# Mutations in an antibody Fv directed at a HicA family toxin

The target is a bacterial HicA family toxin of a type II toxin-antitoxin system.

Target sequence: MPKAVEMWLWLEFLKAQGLVYIRTHASHDIYDRPDNSLLRNITVRPNKDDEVPMTHMKTSLQTLGLQMKDFTEWQKQRGKGNKKKKVVQPEKKATDSE

Starting Fv, with the heavy chain (HC) and light chain (LC) each numbered sequentially: VH: QVQLQESGPGLVAPSQSLSITCTVSGFSLTDYQMNWVRQPPGKGLEWLGMIKEGGRTAYNSALKSRLSISKDNSKSQVFLKMNSLHTDDTARYYCARQDDLTMAYWGQGTTLTVSS VL: DIVLTQSPASLSASVGETVTITCRASGNINKNLAWYQQKQGKSPQLLVYSASSLADGVPSRFSGSGSGTQYSLKINSLQPEDFGSYYCQHTLRGPATFGGGTKLEIK

Predicted starting complex, target first:
């Protein structure tokens, strides 16, 4: 059985793809590239322990121009690299708001 | 029903500025991204830019220095401004609502002629 | 920026014929491609999204296909109402550029 993907892991993947937090709207955190180049923003539920629906993952991967295999390969490589120091880039809060 | 209607000045002299308004109904601008596209006479479609539901914008890189897109959610209006007009900016200008990743709803367009 | 090259730039065909229009991307767009039809004097209308999914109300004689950098729109049994221009657009990222268009004339 494939393991459920929790929001914190999914968010880590999104950040690895270069996405940054923009704002919160309608109980969701909204992510984009810094240059605003996603054709639609990606939403993330605020509870990091929630399960990510498979359909939401597939839709978000399409927005990134990726496939599910890109996530599973990343997750596989993440497991190998997590035994070493992980450099976390500081997230910048978006300056524009609704 | 979803409706979009562009309105603009029709005729503008070179070096002047363009302002076109897209008035929408049947949906809220807080829920949808909006795109601007133009089409010179007898030529193809050119994407100009977009405004996301939260107000962030992105532009065609070749035109970025001259373009500005904004909106007024309460008036259901999206605005396209373009500075330093040339005769090459003569075109029909469209606004379009983005559904998912594509533009499923288009206005009828408004024609801008740039002529001295 | 992703550049889309459409071919042919124009073509003429008879009612009942099958035509194919192609769109080549300068990089892998992973089926993030849309097709639009613009009938003479009208606004563009969405035909195909995600390379092969038909938009609501589009006749089944239209079909989209392709992957990677190569995509096609096929029109089977061409009808008089199919004349006009056809545009591909990538939906990978901004700027979401269009192809140069294909003008389809019905003999």
């Amino acid at each position: 059985m494939p393991k459920a993907v929790e929001m914190w892991l999914w968010l880590e993947f999104l950040k690895a793809q270069g996405l940054v937090y923009i704002r919160t709207h309608a109980s969701h955190d909204i992510y984009d590239r810094p240059d605003n180049s996603l054709l639609r923003n990606i939403t993330v539920r605020p509870n990091k322990d929630d399960e990510v629906p498979m359909t939401h993952m597939k839709t978000s991967l399409q927005t990134l121009g990726l496939q599910m295999k890109d996530f599973t390969e990343w997750q596989k490589q993440r497991g190998k690299g997590n035994k070493k120091k992980k450099v976390v880039q500081p997230e910048k809060k978006a300056t524009d708001s609704e | 029903q979803v409706q979009l209607q562009e309105s603009g000045p029709g005729l503008v002299a070179p070096s002047q500025s363009l302002s076109i308004t897209c008035t929408v109904s049947g949906f809220s601008l807080t829920d949808y991204q909006m795109n601007w596209v133009r089409q010179p006479p007898g030529k193809g479609l050119e994407w100009l830019g977009m405004i996301k539901e939260g107000g962030r914008t992105a532009y065609n890189s070749a035109l970025k220095s001259r373009l500005s897109i904004s909106k007024d959610n309460s008036k259901s209006q999206v605005f396209l401004k373009m500075n330093s007009l040339h005769t090459d900016d003569t075109a029909r200008y469209y606004c379009a609502r983005q559904d998912d990743l594509t533009m499923a709803y288009w206005g009828q367009g408004t024609t801008l002629t740039v002529s001295s | 920026d992703i550049v889309l090259t459409q071919s042919p730039a124009s073509l003429s065909a008879s009612v009942g014929e099958t035509v194919t229009i192609t769109c080549r991307a300068s990089g892998n767009i992973n089926k993030n491609l849309a097709w639009y039809q613009q009938k003479q004097g009208k606004s563009p209308q969405l035909l195909v999204y995600s390379a092969s999914s038909l938009a609501d109300g589009v006749p089944s004689r239209f079909s989209g296909s392709g992957s990677g950098t190569q995509y096609s729109l096929k029109i089977n049994s061409l009808q008089p109402e199919d004349f006009g221009s056809y545009y591909c657009q990538h939906t990978l990222r901004g700027p979401a550029t269009f192809g140069g268009g294909t003008k389809l004339e019905i003999k």

All structures and binding outcomes described here are computed predictions, and none comes from an experiment.

## Step 1: HC Leu101Tyr

In the starting design, HC Leu101 in CDR-H3 rests against target Leu39, Arg40 and Gln62. Replacing it with tyrosine is predicted to weaken binding, so the starting design remains the running best. The variant cannot be placed reliably on the target, but a plausible explanation is that the larger, more polar ring fits this space less well than leucine.

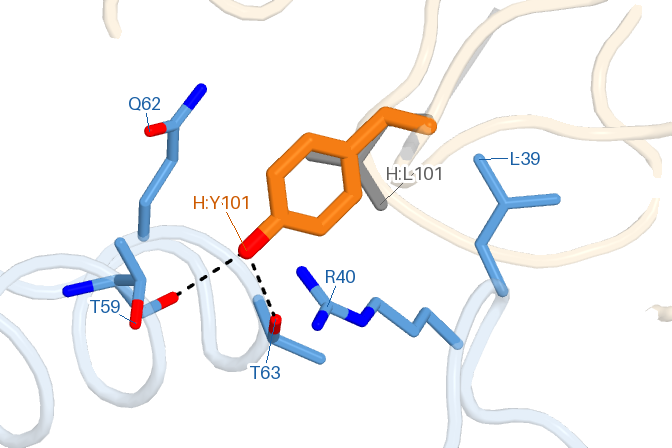
HC Leu101Tyr beside target Leu39, Arg40 and Gln62, with the old side chain gray, the new one orange and target residues blue. Only one of the repeated predictions is pictured each time, with dashes for its possible hydrogen bonds; the description keeps to bonds found in a majority of the models.

## Step 2: LC His90Phe + Leu92Ala + Arg93Trp

Within CDR-L3, LC His90 has no stable target contact, LC Leu92 lies against target Gly65, and LC Arg93 grazes target Arg33, Ser37 and Leu39. The triple mutant is a poorer predicted binder and is dropped. Its pose is uncertain, and the effects of the three mutations cannot be separated.

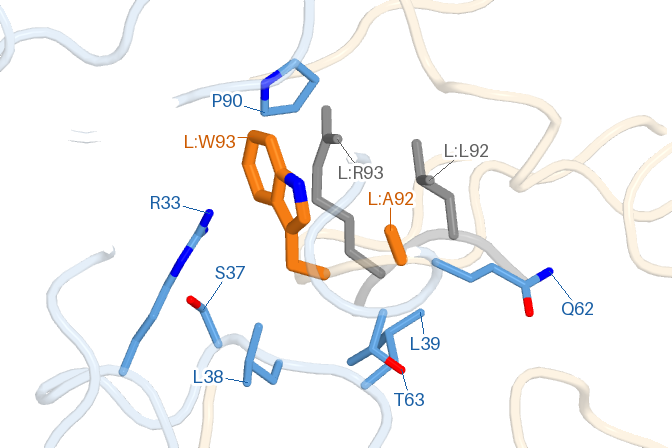
LC Arg93Trp and Leu92Ala near target Arg33, Ser37, Leu39 and Gln62.

## Step 3: HC Lys52Asn + Gly54Tyr

HC Lys52 in CDR-H2 forms a salt bridge with target Asp32 and hydrogen bonds to target Asn36, Asn41 and the Leu38 backbone. HC Gly54 only brushes target Arg23. Together, the mutations are predicted to weaken binding greatly and are discarded. No dependable pose emerges. Asparagine lacks the charge and reach that probably sustain the lysine's network, although the added tyrosine may also interfere.

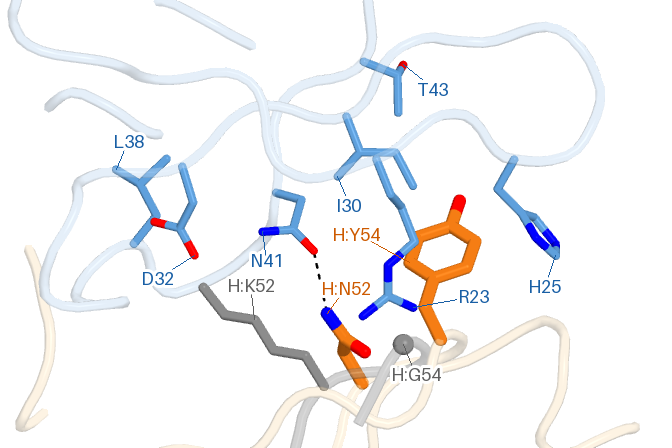
HC Lys52Asn + Gly54Tyr with target Arg23, Asp32, Leu38 and Asn41.

## Step 4: HC Gly54Thr + HC Leu101Tyr + LC Ser50Phe

HC Gly54 sits at the edge of target Arg23, and HC Leu101 contacts target Leu39, Arg40 and Gln62. LC Ser50 in CDR-L2 hydrogen bonds to that same glutamine. By the score, this combination is far inferior to the running best, which stands. The new contacts cannot be assigned. HC Leu101Tyr is already unfavorable alone, and another ring near target Gln62 may add crowding.

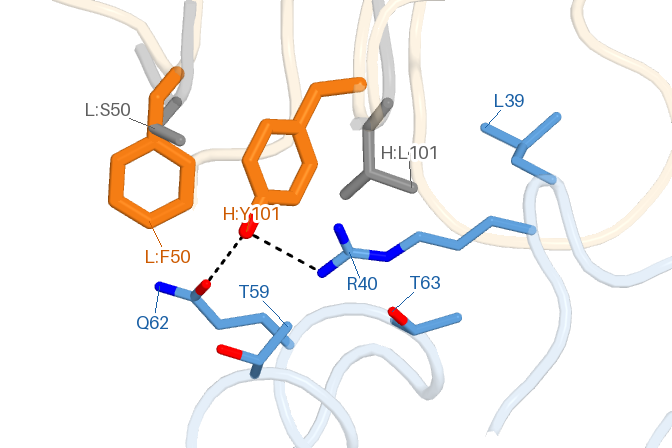
HC Leu101Tyr and LC Ser50Phe around target Leu39, Arg40 and Gln62.

## Step 5: LC Asn30His + Thr91Leu

LC Asn30 in CDR-L1 lies against target Gly65 and Gln67, hydrogen bonding to the glycine backbone and to the glutamine. LC Thr91 makes marginal contact with target Leu39. The pair is predicted to be very harmful and is not kept. Without a trustworthy pose, it is unclear whether either larger side chain is at fault alone.

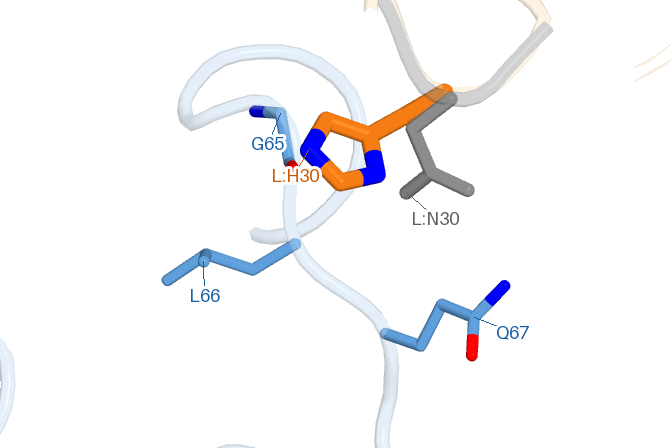
LC Asn30His, overlaid on the earlier design's pose, near target Gly65, Leu66 and Gln67.

## Step 6: HC Ala58His + LC His90Tyr + LC Arg93Leu

HC Ala58 grazes target Asn36, LC His90 holds no lasting target contact, and LC Arg93 skims target Arg33, Ser37 and Leu39. The result is a poorer predicted binder, leaving the running best unchanged. Its placement is unresolved, and the sparse original contacts do not explain the loss.

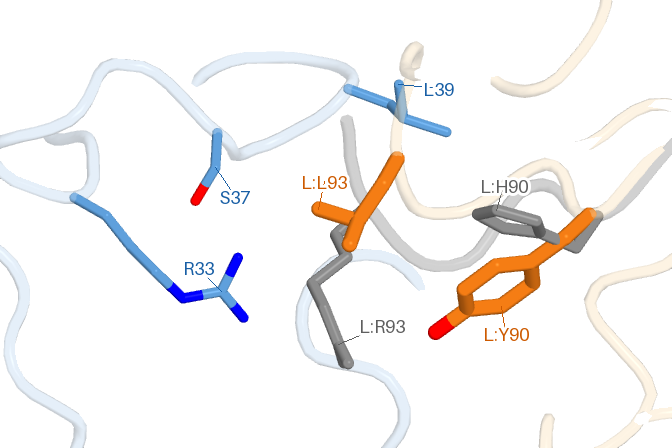
LC Arg93Leu and His90Tyr, overlaid on the earlier design's pose, with target Arg33, Ser37 and Leu39.

## Step 7: HC Leu101Val + LC Ser50Asn + LC Leu92Tyr

HC Leu101 meets target Leu39, Arg40 and Gln62, LC Ser50 hydrogen bonds to target Gln62, and LC Leu92 covers target Gly65. Mutating all three is predicted to weaken binding sharply, and the variant is set aside. It has no reliable pose. Valine may be too short to fill the leucine's space, but either LC mutation could contribute.

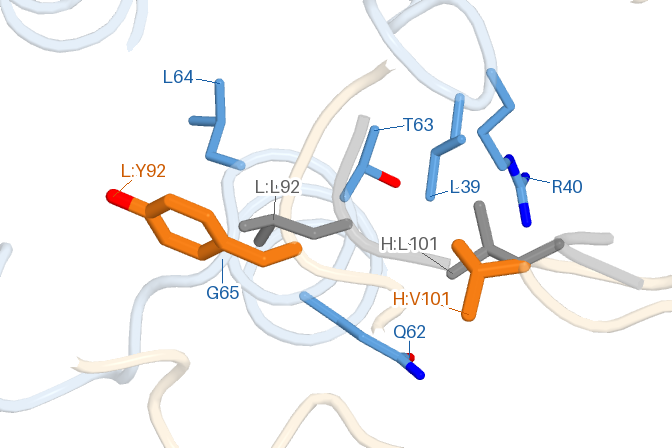
LC Leu92Tyr and HC Leu101Val beside target Leu39, Arg40, Gln62 and Gly65.

## Step 8: HC Met50Arg

HC Met50 in CDR-H2 makes nonpolar contact with target Leu39. Arginine here is predicted to be harmless but offers no clear gain, so methionine stays. The arginine hydrogen bonds to the backbone of target Asn36 and Leu38, which may roughly compensate for the lost packing.

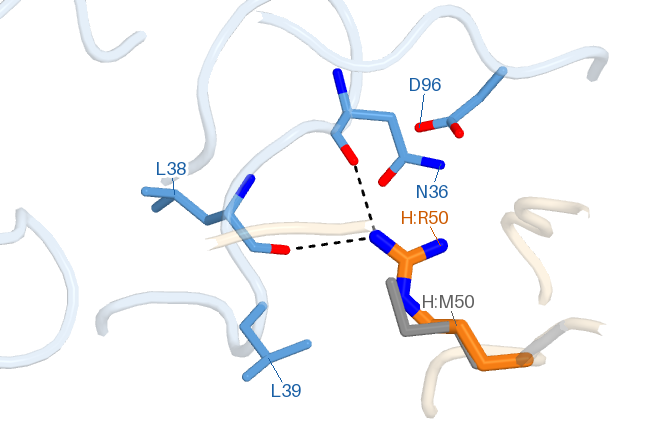
HC Met50Arg near target Asn36, Leu38 and Leu39, with the old binder overlaid on the new pose.

## Step 9: HC Glu53Asp + HC Asp100Gly + LC Asn30Val

HC Glu53 lightly touches target Arg23 and Asn41, while HC Asp100 forms a salt bridge with target Arg40. LC Asn30 has both packing and hydrogen bonds with target Gly65 and Gln67. This set is predicted to strengthen binding and becomes the running best.

HC Asp53 now forms a salt bridge with target Arg23, whereas HC Gly100 scarcely reaches target Arg40. LC Val30 keeps the packing without the hydrogen bonds. The lost polar contacts may be worth little, as is common when water competes for them, but no single mutation can be credited.

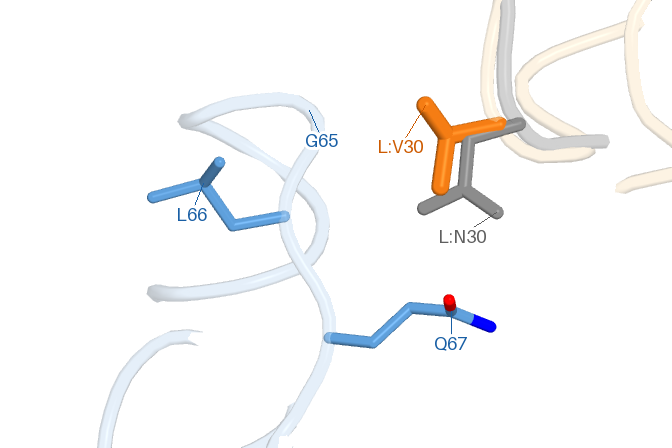
LC Asn30Val against target Gly65, Leu66 and Gln67.

## Step 10: LC Asn32Thr + Thr91Ala

LC Asn32 has only glancing contact with target Gln62 and Gly65, as does LC Thr91 with target Leu39. The double mutant is far inferior by the score and is rejected. Both replacements keep those faint contacts, but HC Leu101 no longer packs against target Leu39. One or both original residues may therefore help to position CDR-H3.

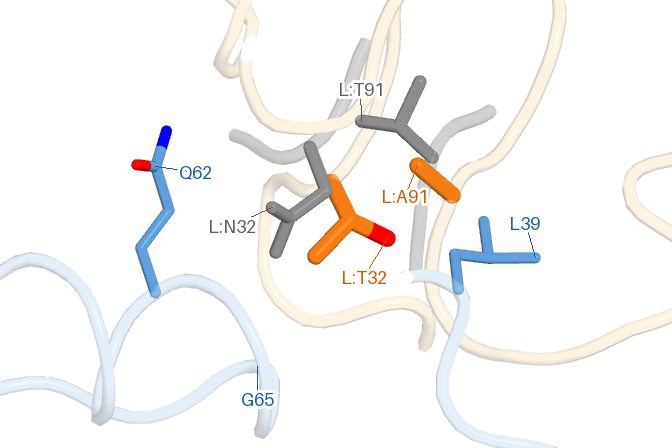
LC Asn32Thr + Thr91Ala with target Leu39, Gln62 and Gly65.

## Step 11: HC Asp53Glu + HC Arg56His + LC Thr91Ser

HC Asp53 pairs with target Arg23. HC Arg56 lies along target Ile22 and Asn36, hydrogen bonds to the latter and forms a salt bridge with target Asp32. LC Thr91 grazes target Leu39. The combination is predicted to be harmful and is not carried forward.

HC Glu53 retains the salt bridge, and LC Ser91 remains peripheral. HC His56 holds target Asn36 but loses target Ile22 and Asp32. Hydrogen bonds also disappear from HC Lys52 and Thr57 to target Asn36, and from LC Gly94 to target Ser37, suggesting a looser hold on this target loop.

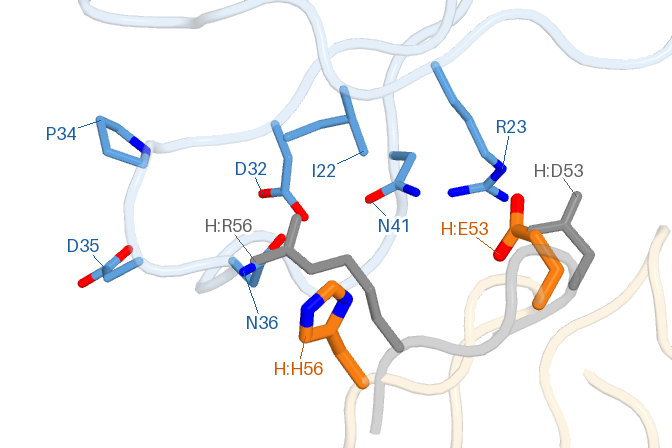
HC Arg56His and Asp53Glu among target Ile22, Arg23, Asp32 and Asn36.

## Step 12: HC Gln33Met

In the running best, HC Gln33 in CDR-H1 makes only slight contact with target Leu39. Methionine gives a better predicted binder, which becomes the running best. HC Met33 packs against target Arg40, and HC Asp53 gains a hydrogen bond to target Asn41. Meanwhile, HC Arg56 loses its salt bridge to target Asp32, and LC Ala96 loses its packing with target Leu39. The flexible, nonpolar methionine probably suits the aliphatic stem of the target arginine.

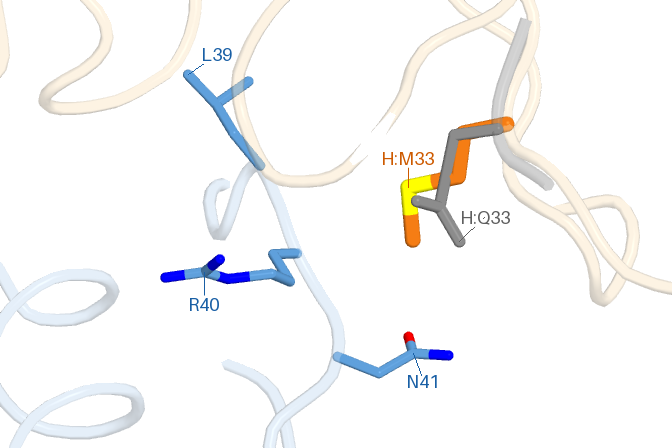
HC Gln33Met next to target Leu39, Arg40 and Asn41.

## Step 13: HC Gln98Asn + LC Ser50Thr + LC Arg93Tyr

HC Gln98 hydrogen bonds to the backbone of target Leu39, and LC Ser50 to target Gln62. LC Arg93 now sits close to another positive side chain, target Arg33. The mutations are predicted to be helpful as a group, and all enter the running best.

HC Asn98 preserves the backbone bond, LC Thr50 rests on target Gln62, and LC Tyr93 lies against target Ser37. Target Gln62 loses its packing with HC Leu101 but gains hydrogen bonds with LC Asn32 and the LC Val30 backbone. HC Met33 also reaches target Leu39. Relief of charge repulsion and a closer fit around the target glutamine are both plausible contributors.

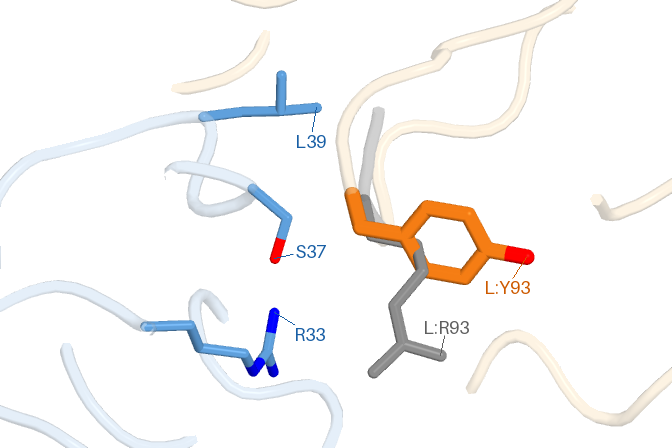
LC Arg93Tyr beside target Arg33, Ser37 and Leu39.

## Step 14: HC Gly100Tyr + LC Thr50Met + LC Tyr93Lys

HC Gly100 skirts target Leu39 and Arg40, LC Thr50 contacts target Gln62, and LC Tyr93 contacts target Ser37. This variant is a much poorer predicted binder, and the running best stands.

HC Tyr100 hardly engages target Arg40, LC Met50 still meets target Gln62, and LC Lys93 only brushes target Arg33, Ser37 and Leu39. The hydrogen bonds from LC Val30 and Asn32 to target Gln62 vanish, as does HC Met33 packing with target Leu39. Returning a positive charge to the vicinity of target Arg33 may account for part of the loss.

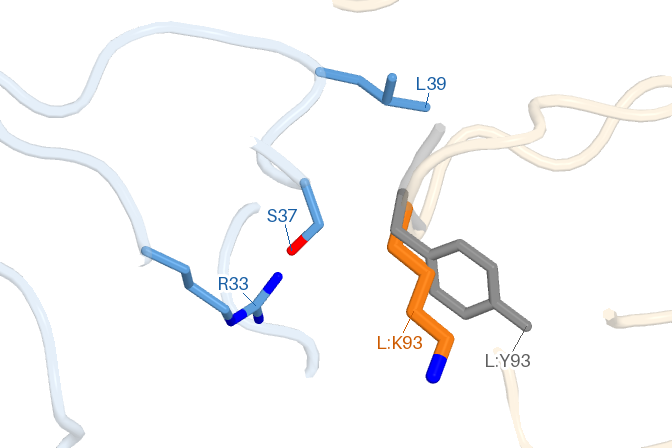
LC Tyr93Lys near target Arg33, Ser37 and Leu39, with the old binder overlaid on the new pose.

## Step 15: HC Gly100Arg + LC Asn32Asp + LC Thr50Pro

HC Gly100 lies at the fringe of target Leu39 and Arg40. LC Asn32 hydrogen bonds to the backbone and side chain of target Gln62, against which LC Thr50 rests. These mutations are predicted to weaken binding severely and are dropped. The pose is indeterminate. Repulsion from target Arg40, loss of the asparagine's hydrogen bond donor and distortion of CDR-L2 by proline are all possible causes.

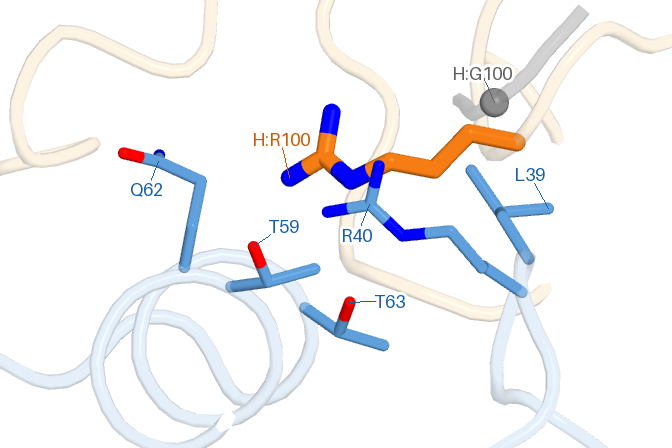
HC Gly100Arg, overlaid on the earlier design's pose, with target Leu39, Arg40 and Gln62.

## Step 16: HC Ala58Ser + LC Gly94Leu

HC Ala58 just reaches target Asn36, and LC Gly94 shares a backbone-to-backbone hydrogen bond with target Ser37. The pair is superior by the score and joins the running best.

HC Ser58 stays marginal, while LC Leu94 keeps the backbone bond and adds packing against target Ser37 and Leu39. LC Thr91 also closes on target Leu39, which loses its packing with HC Met50 and its backbone bond with HC Asn98. Added nonpolar contact from CDR-L3 is a likely reason for the gain, although neither mutation is tested alone.

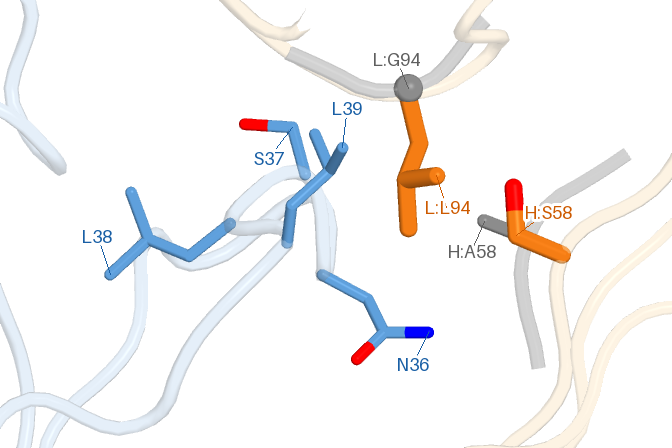
LC Gly94Leu and HC Ala58Ser along target Asn36, Ser37, Leu38 and Leu39.

## Step 17: HC Lys52Ser + Leu101Asn

HC Lys52 forms a salt bridge with target Asp32 and hydrogen bonds to target Asn36 and the Leu38 backbone. HC Leu101 sits against target Leu39, Arg40 and Thr63. The double mutation is predicted to be strongly harmful and is not retained. No reliable pose is found, but short polar side chains probably replace neither the lysine's charge nor the leucine's nonpolar surface.

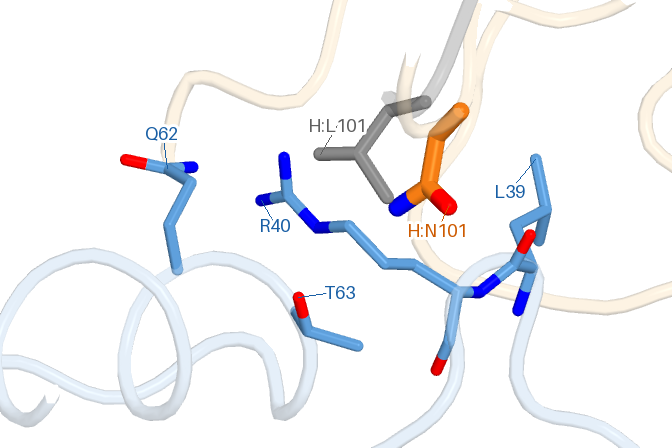
HC Leu101Asn, overlaid on the earlier design's pose, near target Leu39, Arg40 and Thr63.

## The final design and what the predictions favor

The best design overall comes from step 16 and is a far better predicted binder than the start. It carries HC Gln33Met + Glu53Asp + Ala58Ser + Gln98Asn + Asp100Gly and LC Asn30Val + Ser50Thr + Arg93Tyr + Gly94Leu, and its interface is modelled with confidence.

Final sequence: VH: QVQLQESGPGLVAPSQSLSITCTVSGFSLTDYMMNWVRQPPGKGLEWLGMIKDGGRTSYNSALKSRLSISKDNSKSQVFLKMNSLHTDDTARYYCARNDGLTMAYWGQGTTLTVSS VL: DIVLTQSPASLSASVGETVTITCRASGNIVKNLAWYQQKQGKSPQLLVYTASSLADGVPSRFSGSGSGTQYSLKINSLQPEDFGSYYCQHTLYLPATFGGGTKLEIK

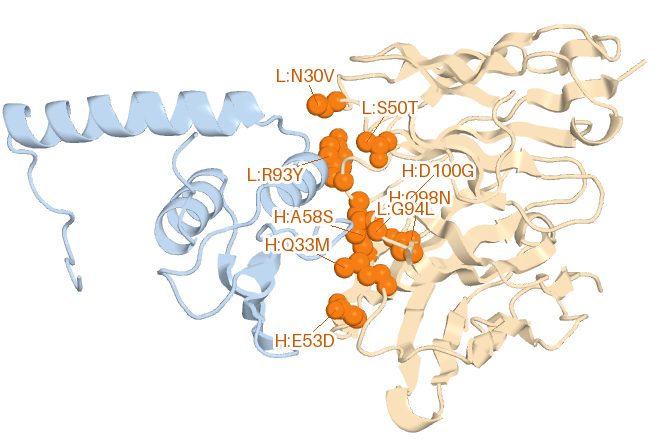
The whole final complex, with the target pale blue, the binder pale orange and side chains that differ from the start as orange spheres.

The predictions favor nonpolar packing around target Leu39 and Arg40, supplied by methionine at HC 33 and leucines at HC 101 and LC 94, with LC Thr91 alongside. In CDR-H2 they favor charged side chains: HC Lys52 for target Asp32 and the adjoining loop, an acid at HC 53 for target Arg23, and the long HC Arg56 across target Ile22 and Asn36. HC Thr30 and Asp31 add hydrogen bonds to target His25. Around target Gln62, the preferred set is compact, with LC Val30, the amide of LC Asn32 and LC Thr50, while neutral LC Tyr93 suits the region of target Arg33 and Ser37.

The predictions disfavor tyrosine at HC 101. On the less direct evidence of combined mutations, they also argue against smaller residues there, shortening HC Lys52 or Arg56, enlarging HC Gly54, placing bulky residues at HC 100, replacing LC Asn32 or Thr91, and keeping a positive charge at LC 93.